Designing a nanobody against a Nocardioides winged helix-turn-helix protein

The target is a winged helix-turn-helix domain-containing protein from Nocardioides.

Target sequence: MLAVQDVRLDPETGQVWRGDDEIRLARKELQLLRALMARPGDIVTRGELMSEVWQTSFYTSSKTIDVHLGWLRRKLGDDPRNPTLITTHRGRGLRFETHAAGRGA

Starting nanobody, numbered sequentially along the chain: QVQLVESGGGLVQAGGSLRLSCAASGRTSSINVSGWFRQAPGKERDIVAAIDFVLGKIYYADSVKGRFTISRDNAKNTVYLQMNSLKPEDTAVYYCNALQRRRGSPRYDESWGQGTQVTVSS

The predicted pose of the binder on its target:
């Protein structure tokens, strides 16, 4: 069981929860979330995500990541204009945030 | 609750064109993202194009960029996928998708159409 903040992911079943709500994800969305939650608080590079989720190291654009992230954020209730759960770090990658309120994390 | 119905699929020669339609009914004012996905035999369902009404962005898969155009007619609650210069590799079942904000929640619900077959012959 991966658990970061109030998000839980069961790697055996693929079930995901945000708080008490079970969240149904498409396969690419689930794979993206799993890759991020396996390294909570770390920046996961776009190259790592393309390799792990799309099984390719030969790509010219990672915009497919951004599209699937848009679905994933909304399904998790992570505000796409001001995300606080999955943040984008331009030129570096994506991070699943480990803290809710500064020191309380 | 939103219901999505696709239409416009069929058999077409390579180099031809089709326009897919996705008519939405029900609680349509809460739809914030619409998209087209496709699934070819033996492959996973994957995104083709999307329009994000909240961020004001349109996305295309690299394989269709420059050939396909997604658009919306707000008056008809209908999203279109104009497919030009079709290739045999575009053969798939095409699915319409929408994300609708859940009532009383910051989360979204996903709705799918039943799919429409597109077959591109050489």

All structures and binding outcomes here are computed predictions, and none has been measured.

Round 1. The binder takes two replacements, A50V in CDR2 and L99F in CDR3. Ala50 lies against the target's Trp71, while Leu99 touches that tryptophan along with Arg74 and Lys75. Carrying both, the binder is predicted to interact far more weakly than the starting design, which remains the incumbent. No reliable pose emerges. Both side chains grow, so crowding around the tryptophan is plausible, though either could be responsible.

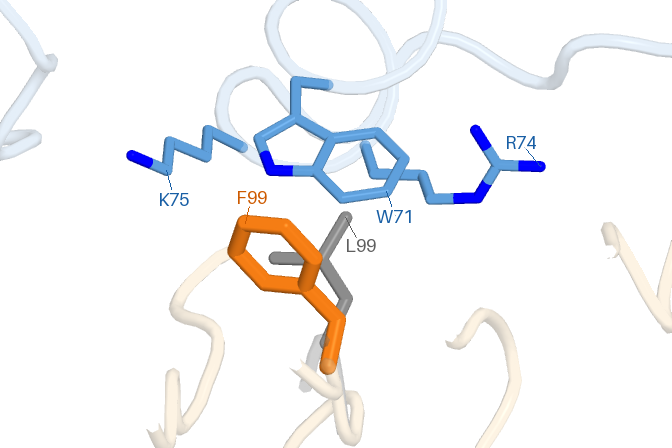
L99F beside target Trp71, Arg74 and Lys75, with the old side chain in gray, the new one in orange and target residues in blue. Dashes in these pictures mark polar contacts in a single prediction; a bond that most other predictions lack is treated as absent in the text.

Round 2. Y59G removes a CDR2 side chain that rests on the target's Val67. The model says this greatly weakens the interface, and the replacement is dropped. The binder no longer finds a definite position. With nothing else changed, Tyr59 evidently matters, probably because its ring covers a hydrophobic patch that glycine leaves bare.

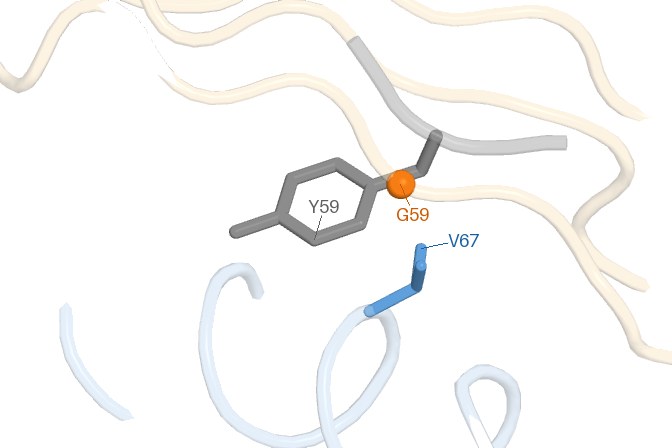
Y59G beside target Val67.

Round 3. L55K puts a positive charge in CDR2, where the leucine only grazes the target's Arg74, Pro80 and Arg81. The model's output is greatly improved binding, and this variant becomes the incumbent. The lysine itself makes no lasting contact. Elsewhere, binder Asp46 gains a hydrogen bond to target His68 and binder Arg107 gains one to the backbone of target Lys75, while binder Val54 lets go of target Arg81. The binder may be seated a little differently, but the contacts do not really explain the gain.

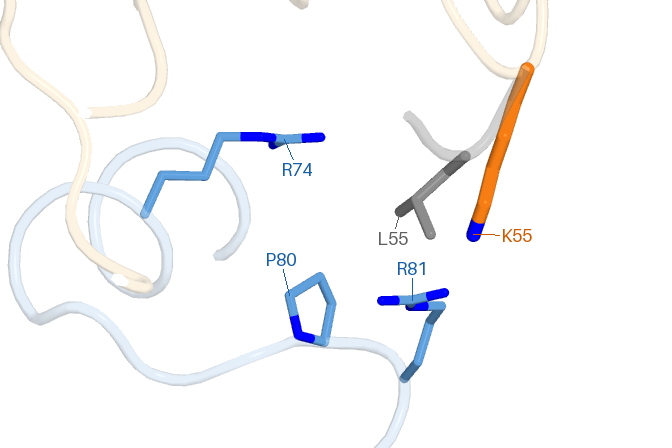
L55K near target Arg74, Pro80 and Arg81.

Round 4. Y59N comes with Y108L in CDR3. In the incumbent, Tyr59 spans the target's Lys63, Thr64 and Val67, and Tyr108 leans on target Arg74, sharing a main-chain hydrogen bond with it. With this pair, the predicted interaction is much weaker than the incumbent's, so neither is kept. The model cannot settle on a pose. Losing the ring at 59 could suffice, given round 2, which leaves the effect of Leu108 unknown.

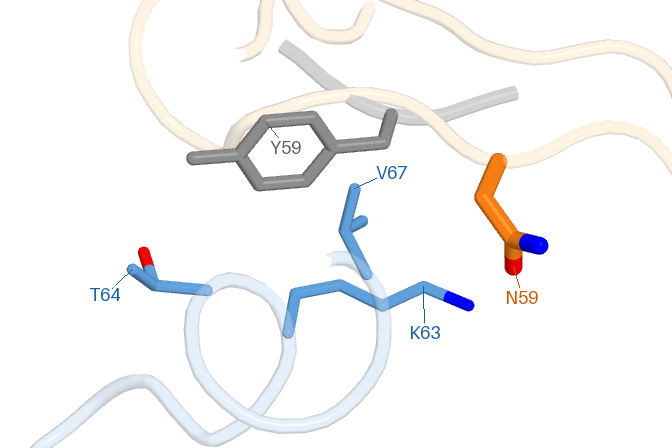
Y59N beside target Lys63, Thr64 and Val67.

Round 5. V33I in CDR1 joins P106N and Y108F in CDR3. Val33 touches the target's Trp71 and Arg74, Pro106 sits against its Gly77, and Tyr108 holds its Arg74. The model says the set weakens the interface, and the incumbent stays. Ile33 and Phe108 keep their predecessors' contacts, Asn106 hydrogen-bonds to the backbone of target Gly77, and binder Asn32 now reaches target Arg74. Nothing here accounts for the decline, a reminder that an added hydrogen bond need not bring a net gain.

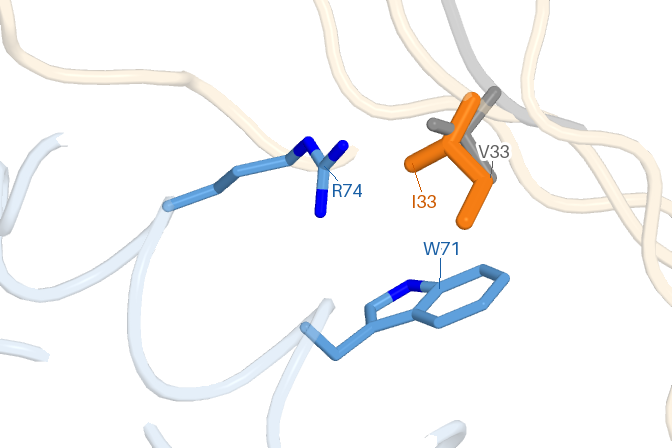
V33I beside target Trp71 and Arg74.

Round 6. V33I returns with L99N and P106L. Val33 and Leu99 both lie against the target's Trp71 and Arg74, and Pro106 meets its Gly77. Predicted binding is severely impaired, and all three are discarded. There is no trustworthy complex to inspect. Ile33 allowed a pose in round 5, so suspicion falls on the other two, especially the polar asparagine where leucine offered the tryptophan a nonpolar surface.

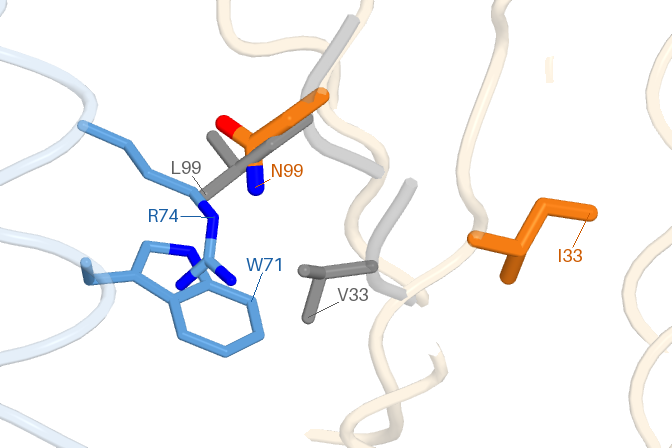
L99N and V33I, overlaid on the incumbent's pose, with target Trp71 and Arg74.

Round 7. V33G and G35S alter CDR1, and Y59L alters CDR2. Val33 contacts the target's Trp71 and Arg74, Gly35 just brushes that tryptophan, and Tyr59 covers target Lys63, Thr64 and Val67. So changed, the binder is expected to hold the target far less well than the incumbent, which stands. Its placement becomes uncertain. Two contacting side chains shrink together, which may cost too much buried surface, but their effects cannot be separated from the serine's.

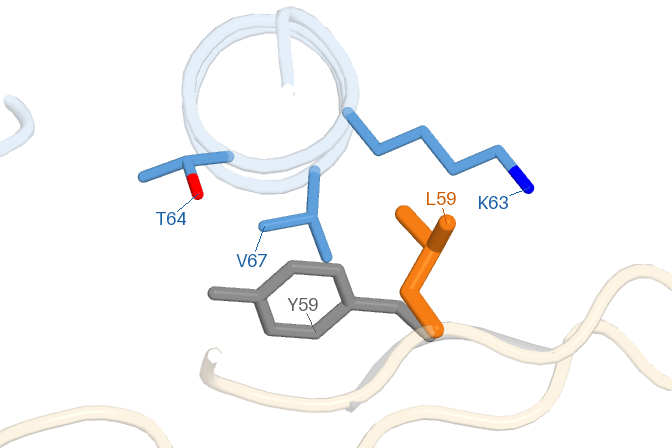
Y59L, overlaid on the incumbent's pose, with target Lys63, Thr64 and Val67.

Round 8. L99Y is tried alone, replacing the leucine against the target's Trp71 and Arg74. According to the model, it sharply weakens the interface, and Leu99 is retained. No convincing pose survives. This time the loss belongs to position 99. Together with the phenylalanine of round 1, it suggests that the space beside the tryptophan fits leucine's shape and cannot take a rigid ring.

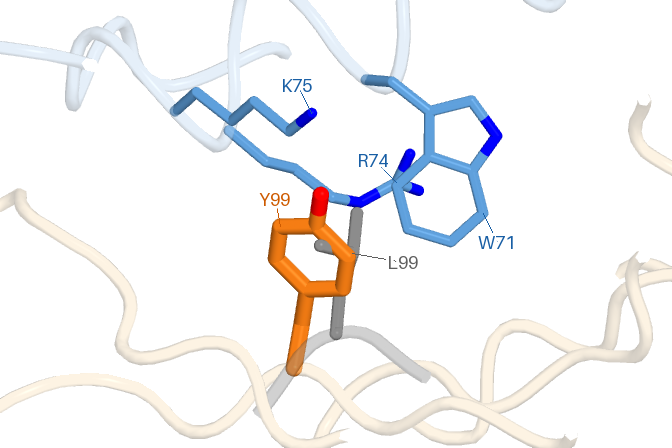
L99Y beside target Trp71, Arg74 and Lys75.

Round 9. S34K in CDR1 is paired with L99V. Ser34 is at the edge of contact with the target's Trp71, while Leu99 meets both that residue and target Arg74. The output is a large loss of predicted binding, and the pair is set aside. The model finds no dependable docking. Valine is shorter and branches nearer the backbone, so it may not fill leucine's place, although the long, charged lysine could also be at fault.

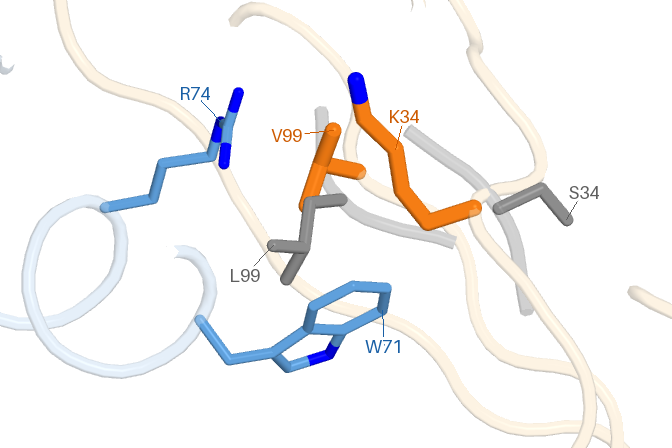
L99V and S34K, overlaid on the incumbent's pose, with target Trp71 and Arg74.

Round 10. A50I, P106I and R107K come together. Ala50 touches the target's Trp71 and Pro106 its Gly77. Arg107, in CDR3, forms a salt bridge with target Asp21, hydrogen-bonds to the backbone of Lys75, and lies along Ile23, Leu76 and Gly77. Carrying these, the binder forms a far weaker predicted interaction than the incumbent, and none is adopted. The pose is unresolved. Keeping the charge at 107 does not save it, and as in round 1, a larger residue at 50 may crowd the tryptophan.

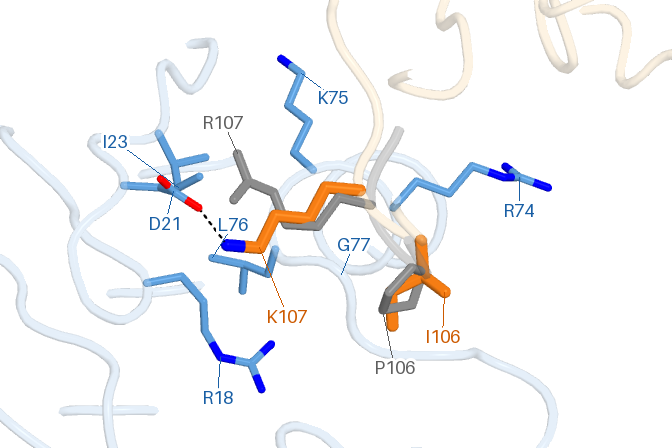
R107K and P106I with target Asp21, Ile23, Lys75, Leu76 and Gly77.

Round 11. P106A and Y108H both fall in CDR3, where the proline contacts the target's Gly77 and the tyrosine holds its Arg74 through side chain and backbone. The model says the pair strengthens the interface, giving a new incumbent. Ala106 keeps target Gly77 and adds Asp79, His108 preserves the hold on target Arg74, and binder Arg107 slips off target Leu76. Removing proline's constraint may let the loop settle better, but the histidine could equally deserve the credit.

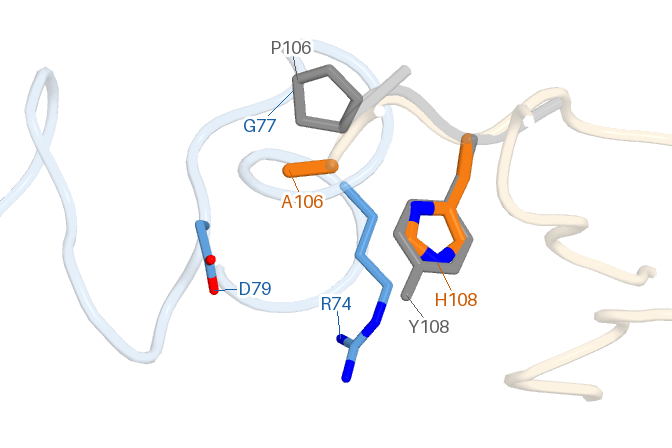
P106A and Y108H with target Arg74, Gly77 and Asp79.

Round 12. The replacements are V33A, K55L and, in CDR3, E110D. Val33 touches the target's Trp71 and Arg74, and Lys55 has no regular partner. Glu110 hydrogen-bonds to target Trp71 and forms a salt bridge with Lys75, close to the like-charged Glu29. Predicted binding is essentially unaltered, so the incumbent stays. Ala33 loses the arginine, Leu55 meets target Arg81, and Asp110 keeps the salt bridge without the hydrogen bond. Binder Phe37, Ile47 and Asn97 lose some contact with the tryptophan, while Ile47, Leu99 and His108 gain contacts with target His68, Lys75 and Arg74, respectively. These shifts may simply cancel.

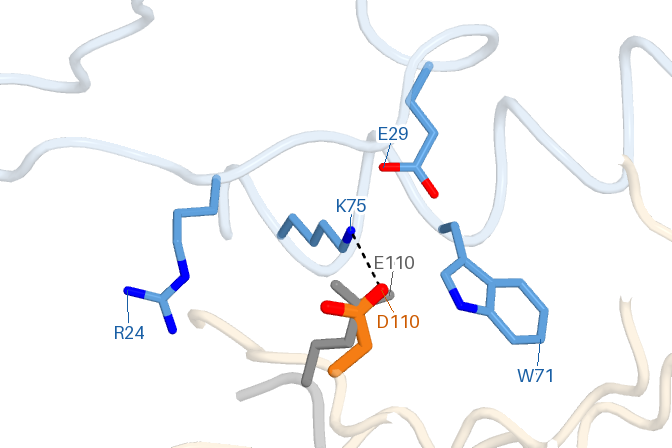
E110D with target Glu29, Trp71 and Lys75.

Round 13. S34G accompanies N97P and R107N in CDR3. Ser34 skims the target's Trp71, and Asn97 both touches it and hydrogen-bonds to it. Arg107 engages target Asp21, Gly77 and the Lys75 backbone. With these replacements, the modelled interaction falls far below the incumbent's, and they are dropped. No clear binding mode remains. Proline is a reasonable suspect, since it removes the polar side chain and restricts the backbone at the base of CDR3, but it is not tested alone.

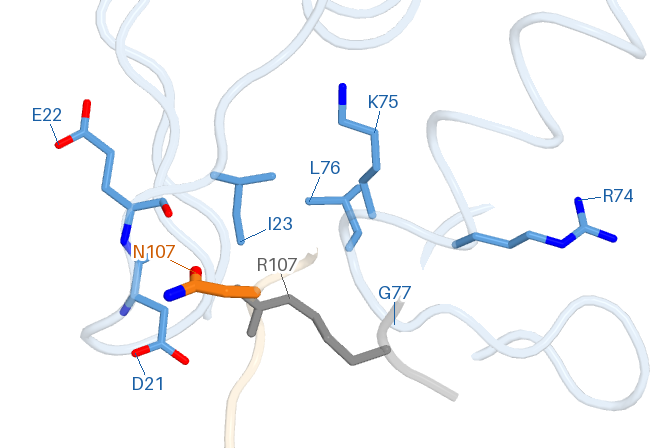
R107N, overlaid on the incumbent's pose, with target Asp21, Lys75 and Gly77.

Round 14. L99V is combined with the reversion H108Y. Leu99 rests on the target's Trp71 and Arg74, and His108 holds that same arginine. The model says the interface is greatly weakened, and the incumbent is kept. The binder cannot be placed with any assurance. Tyr108 supported a pose in earlier incumbents, so the valine, shared with round 9, is the likelier cause.

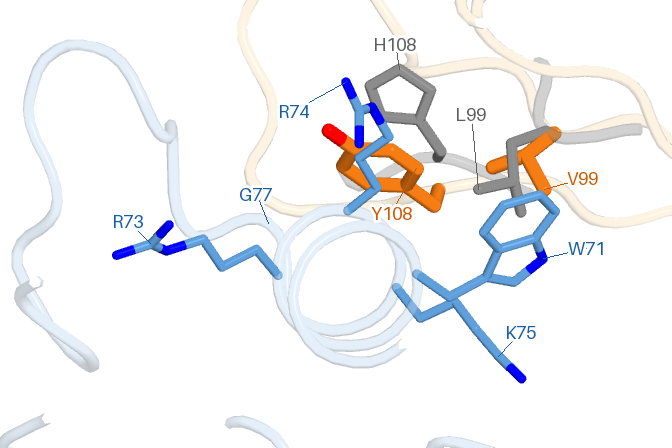
H108Y and L99V, overlaid on the incumbent's pose, with target Trp71, Arg74 and Lys75.

Round 15. S34M and G35D come with Y59L. Ser34 and Gly35 make only glancing contact with the target's Trp71, while Tyr59 lies over its Lys63 and Val67. The model returns strongly impaired binding, and nothing is carried forward. The complex is again poorly defined. Position 59 has lost its ring, and forcing a carboxylate in beside the tryptophan could add a desolvation cost.

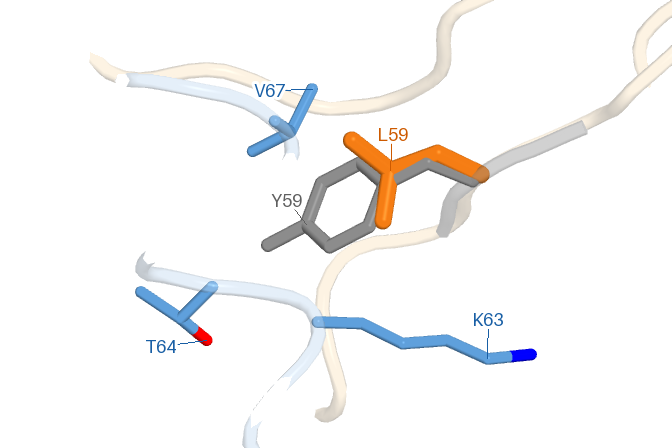
Y59L, overlaid on the incumbent's pose, with target Lys63, Thr64 and Val67.

Round 16. Y59W, A106K and R107Y all introduce large side chains. Tyr59 touches the target's Lys63 and Val67, Ala106 its Gly77 and Asp79, and Arg107 its Asp21, Lys75 and Gly77. This variant's predicted interaction is much weaker than the incumbent's, and it is rejected. It does dock, however. Trp59 covers target Lys63, Thr64 and Val67 and hydrogen-bonds to the Lys63 backbone. Lys106 retains only target Gly77, and Tyr107 meets target Arg18, Leu76 and Gly77 without arginine's polar bonds. The CDR3 changes may be the costly ones, though the contacts do not settle it.

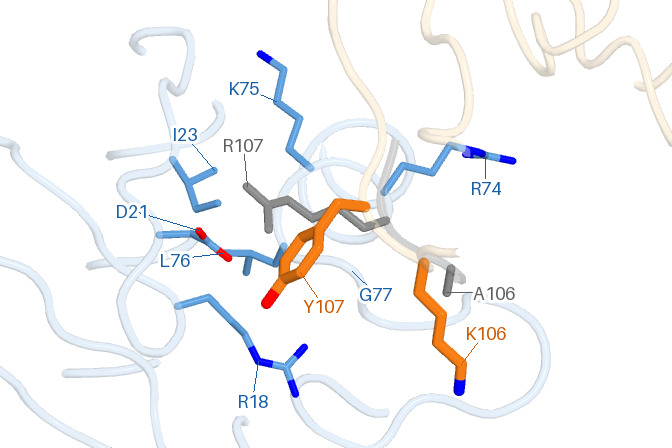
R107Y and A106K with target Arg18, Asp21, Leu76 and Gly77.

Round 17. K55L and E110D return, now with R107L. Lys55 has no steady partner, Arg107 makes its salt bridge to the target's Asp21 and hydrogen bond to the Lys75 backbone, and Glu110 bonds to target Trp71 and Lys75. The model says the combination strengthens the interface, and it becomes the incumbent. Leu107 nestles against target Arg18, Asp21, Ile23 and Leu76, Leu55 touches Arg81, and Asp110 keeps the Lys75 salt bridge. Binder Arg102 and His108 gain hydrogen bonds to the backbones of target Glu22 and Arg74, and Leu99 reaches target Lys75, while Ala106 loses target Asp79. A good hydrophobic fit at 107 seems to compensate for the lost salt bridge. Still, V33A could have masked a benefit from the other two replacements in round 12, so the credit is uncertain.

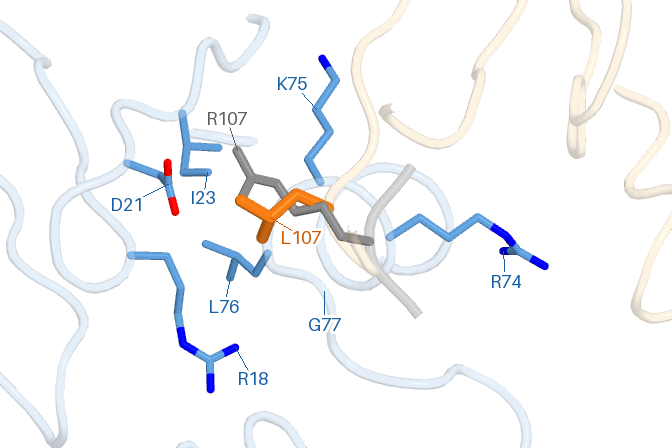
R107L with target Arg18, Asp21, Ile23 and Leu76.

Round 18. V33L lengthens the CDR1 side chain that touches the target's Trp71 and Arg74. Computed binding is about the same, and the incumbent keeps its valine. Leu33 stays on the tryptophan and exchanges the arginine for target Gly70. That looks like an even trade at a position with some room to spare.

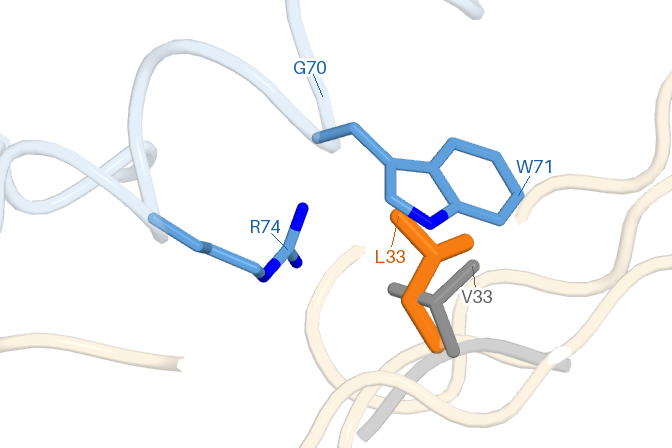
V33L with target Gly70, Trp71 and Arg74.

Round 19. G35I is paired with L99I. Gly35 hardly reaches the target's Trp71, while Leu99 contacts its Trp71, Arg74 and Lys75. Carrying both, the binder is predicted to interact more weakly than the incumbent, which stays. Ile35 now meets the tryptophan, but Ile99 loses the arginine. Binder His108 gains target Lys75, while framework Phe37, Glu44 and Ile47 lose their contacts with target Trp71, Lys28 and Val67, respectively. Added bulk at 35 may lever the framework away, or isoleucine may fit position 99 less well.

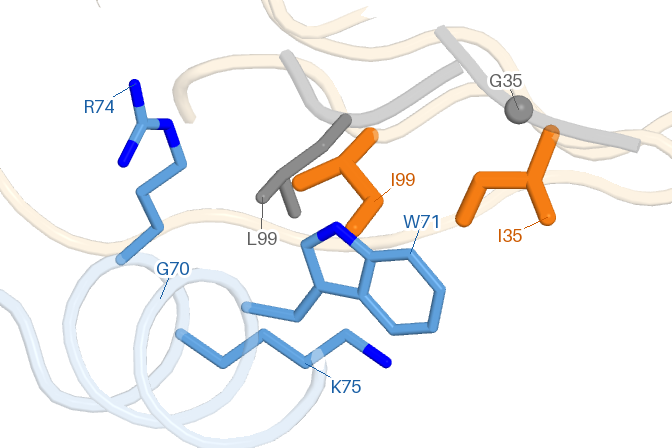
L99I and G35I with target Gly70, Trp71, Arg74 and Lys75.

The best design is the round 17 incumbent, with a confidently modelled interface and far better predicted binding than the start. It carries P106A, R107L, Y108H and E110D, with position 55 back at leucine.

Final sequence: QVQLVESGGGLVQAGGSLRLSCAASGRTSSINVSGWFRQAPGKERDIVAAIDFVLGKIYYADSVKGRFTISRDNAKNTVYLQMNSLKPEDTAVYYCNALQRRRGSALHDDSWGQGTQVTVSS

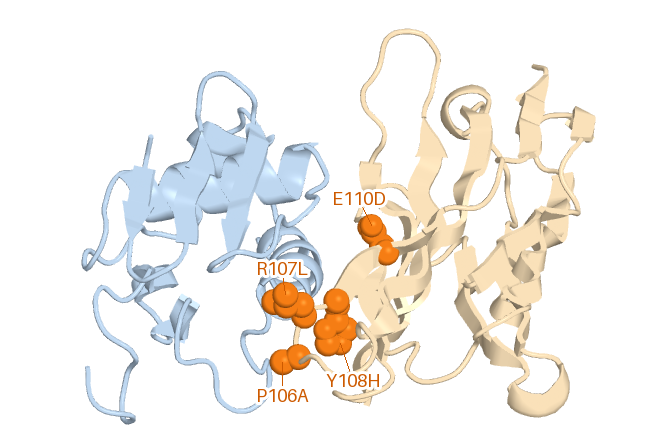
The final complex, with the target in pale blue, the binder in pale orange and side chains that differ from the start as orange spheres.

The predictions favor a close, largely nonpolar fit around the target's Trp71, supplied by binder Val33, Phe37, Ile47, Ala50 and Leu99, with a hydrogen bond from Asn97. Position 99 appears to need leucine specifically, since every variant changing it fares worse, whereas 33 accepts leucine as well as valine. Small residues at 35 and 50 look safest, although they are only changed in combinations. The target's Lys63, Thr64 and Val67 are best covered by tyrosine at 59.

In CDR3, the favored arrangement is alanine at 106, leucine at 107 against target Ile23 and Leu76, and histidine at 108, whose backbone bonds to target Arg74. Acidic binder residues answer the target's positive charges: Glu44 pairs with Arg27 and Lys28, Asp52 with Arg74, and Asp110 with Lys75. Position 55 is peripheral and seems to depend on context. The predictions argue against an aromatic, polar or shortened side chain at 99, against removing the ring at 59, and, more tentatively, against extra bulk around the target's tryptophan.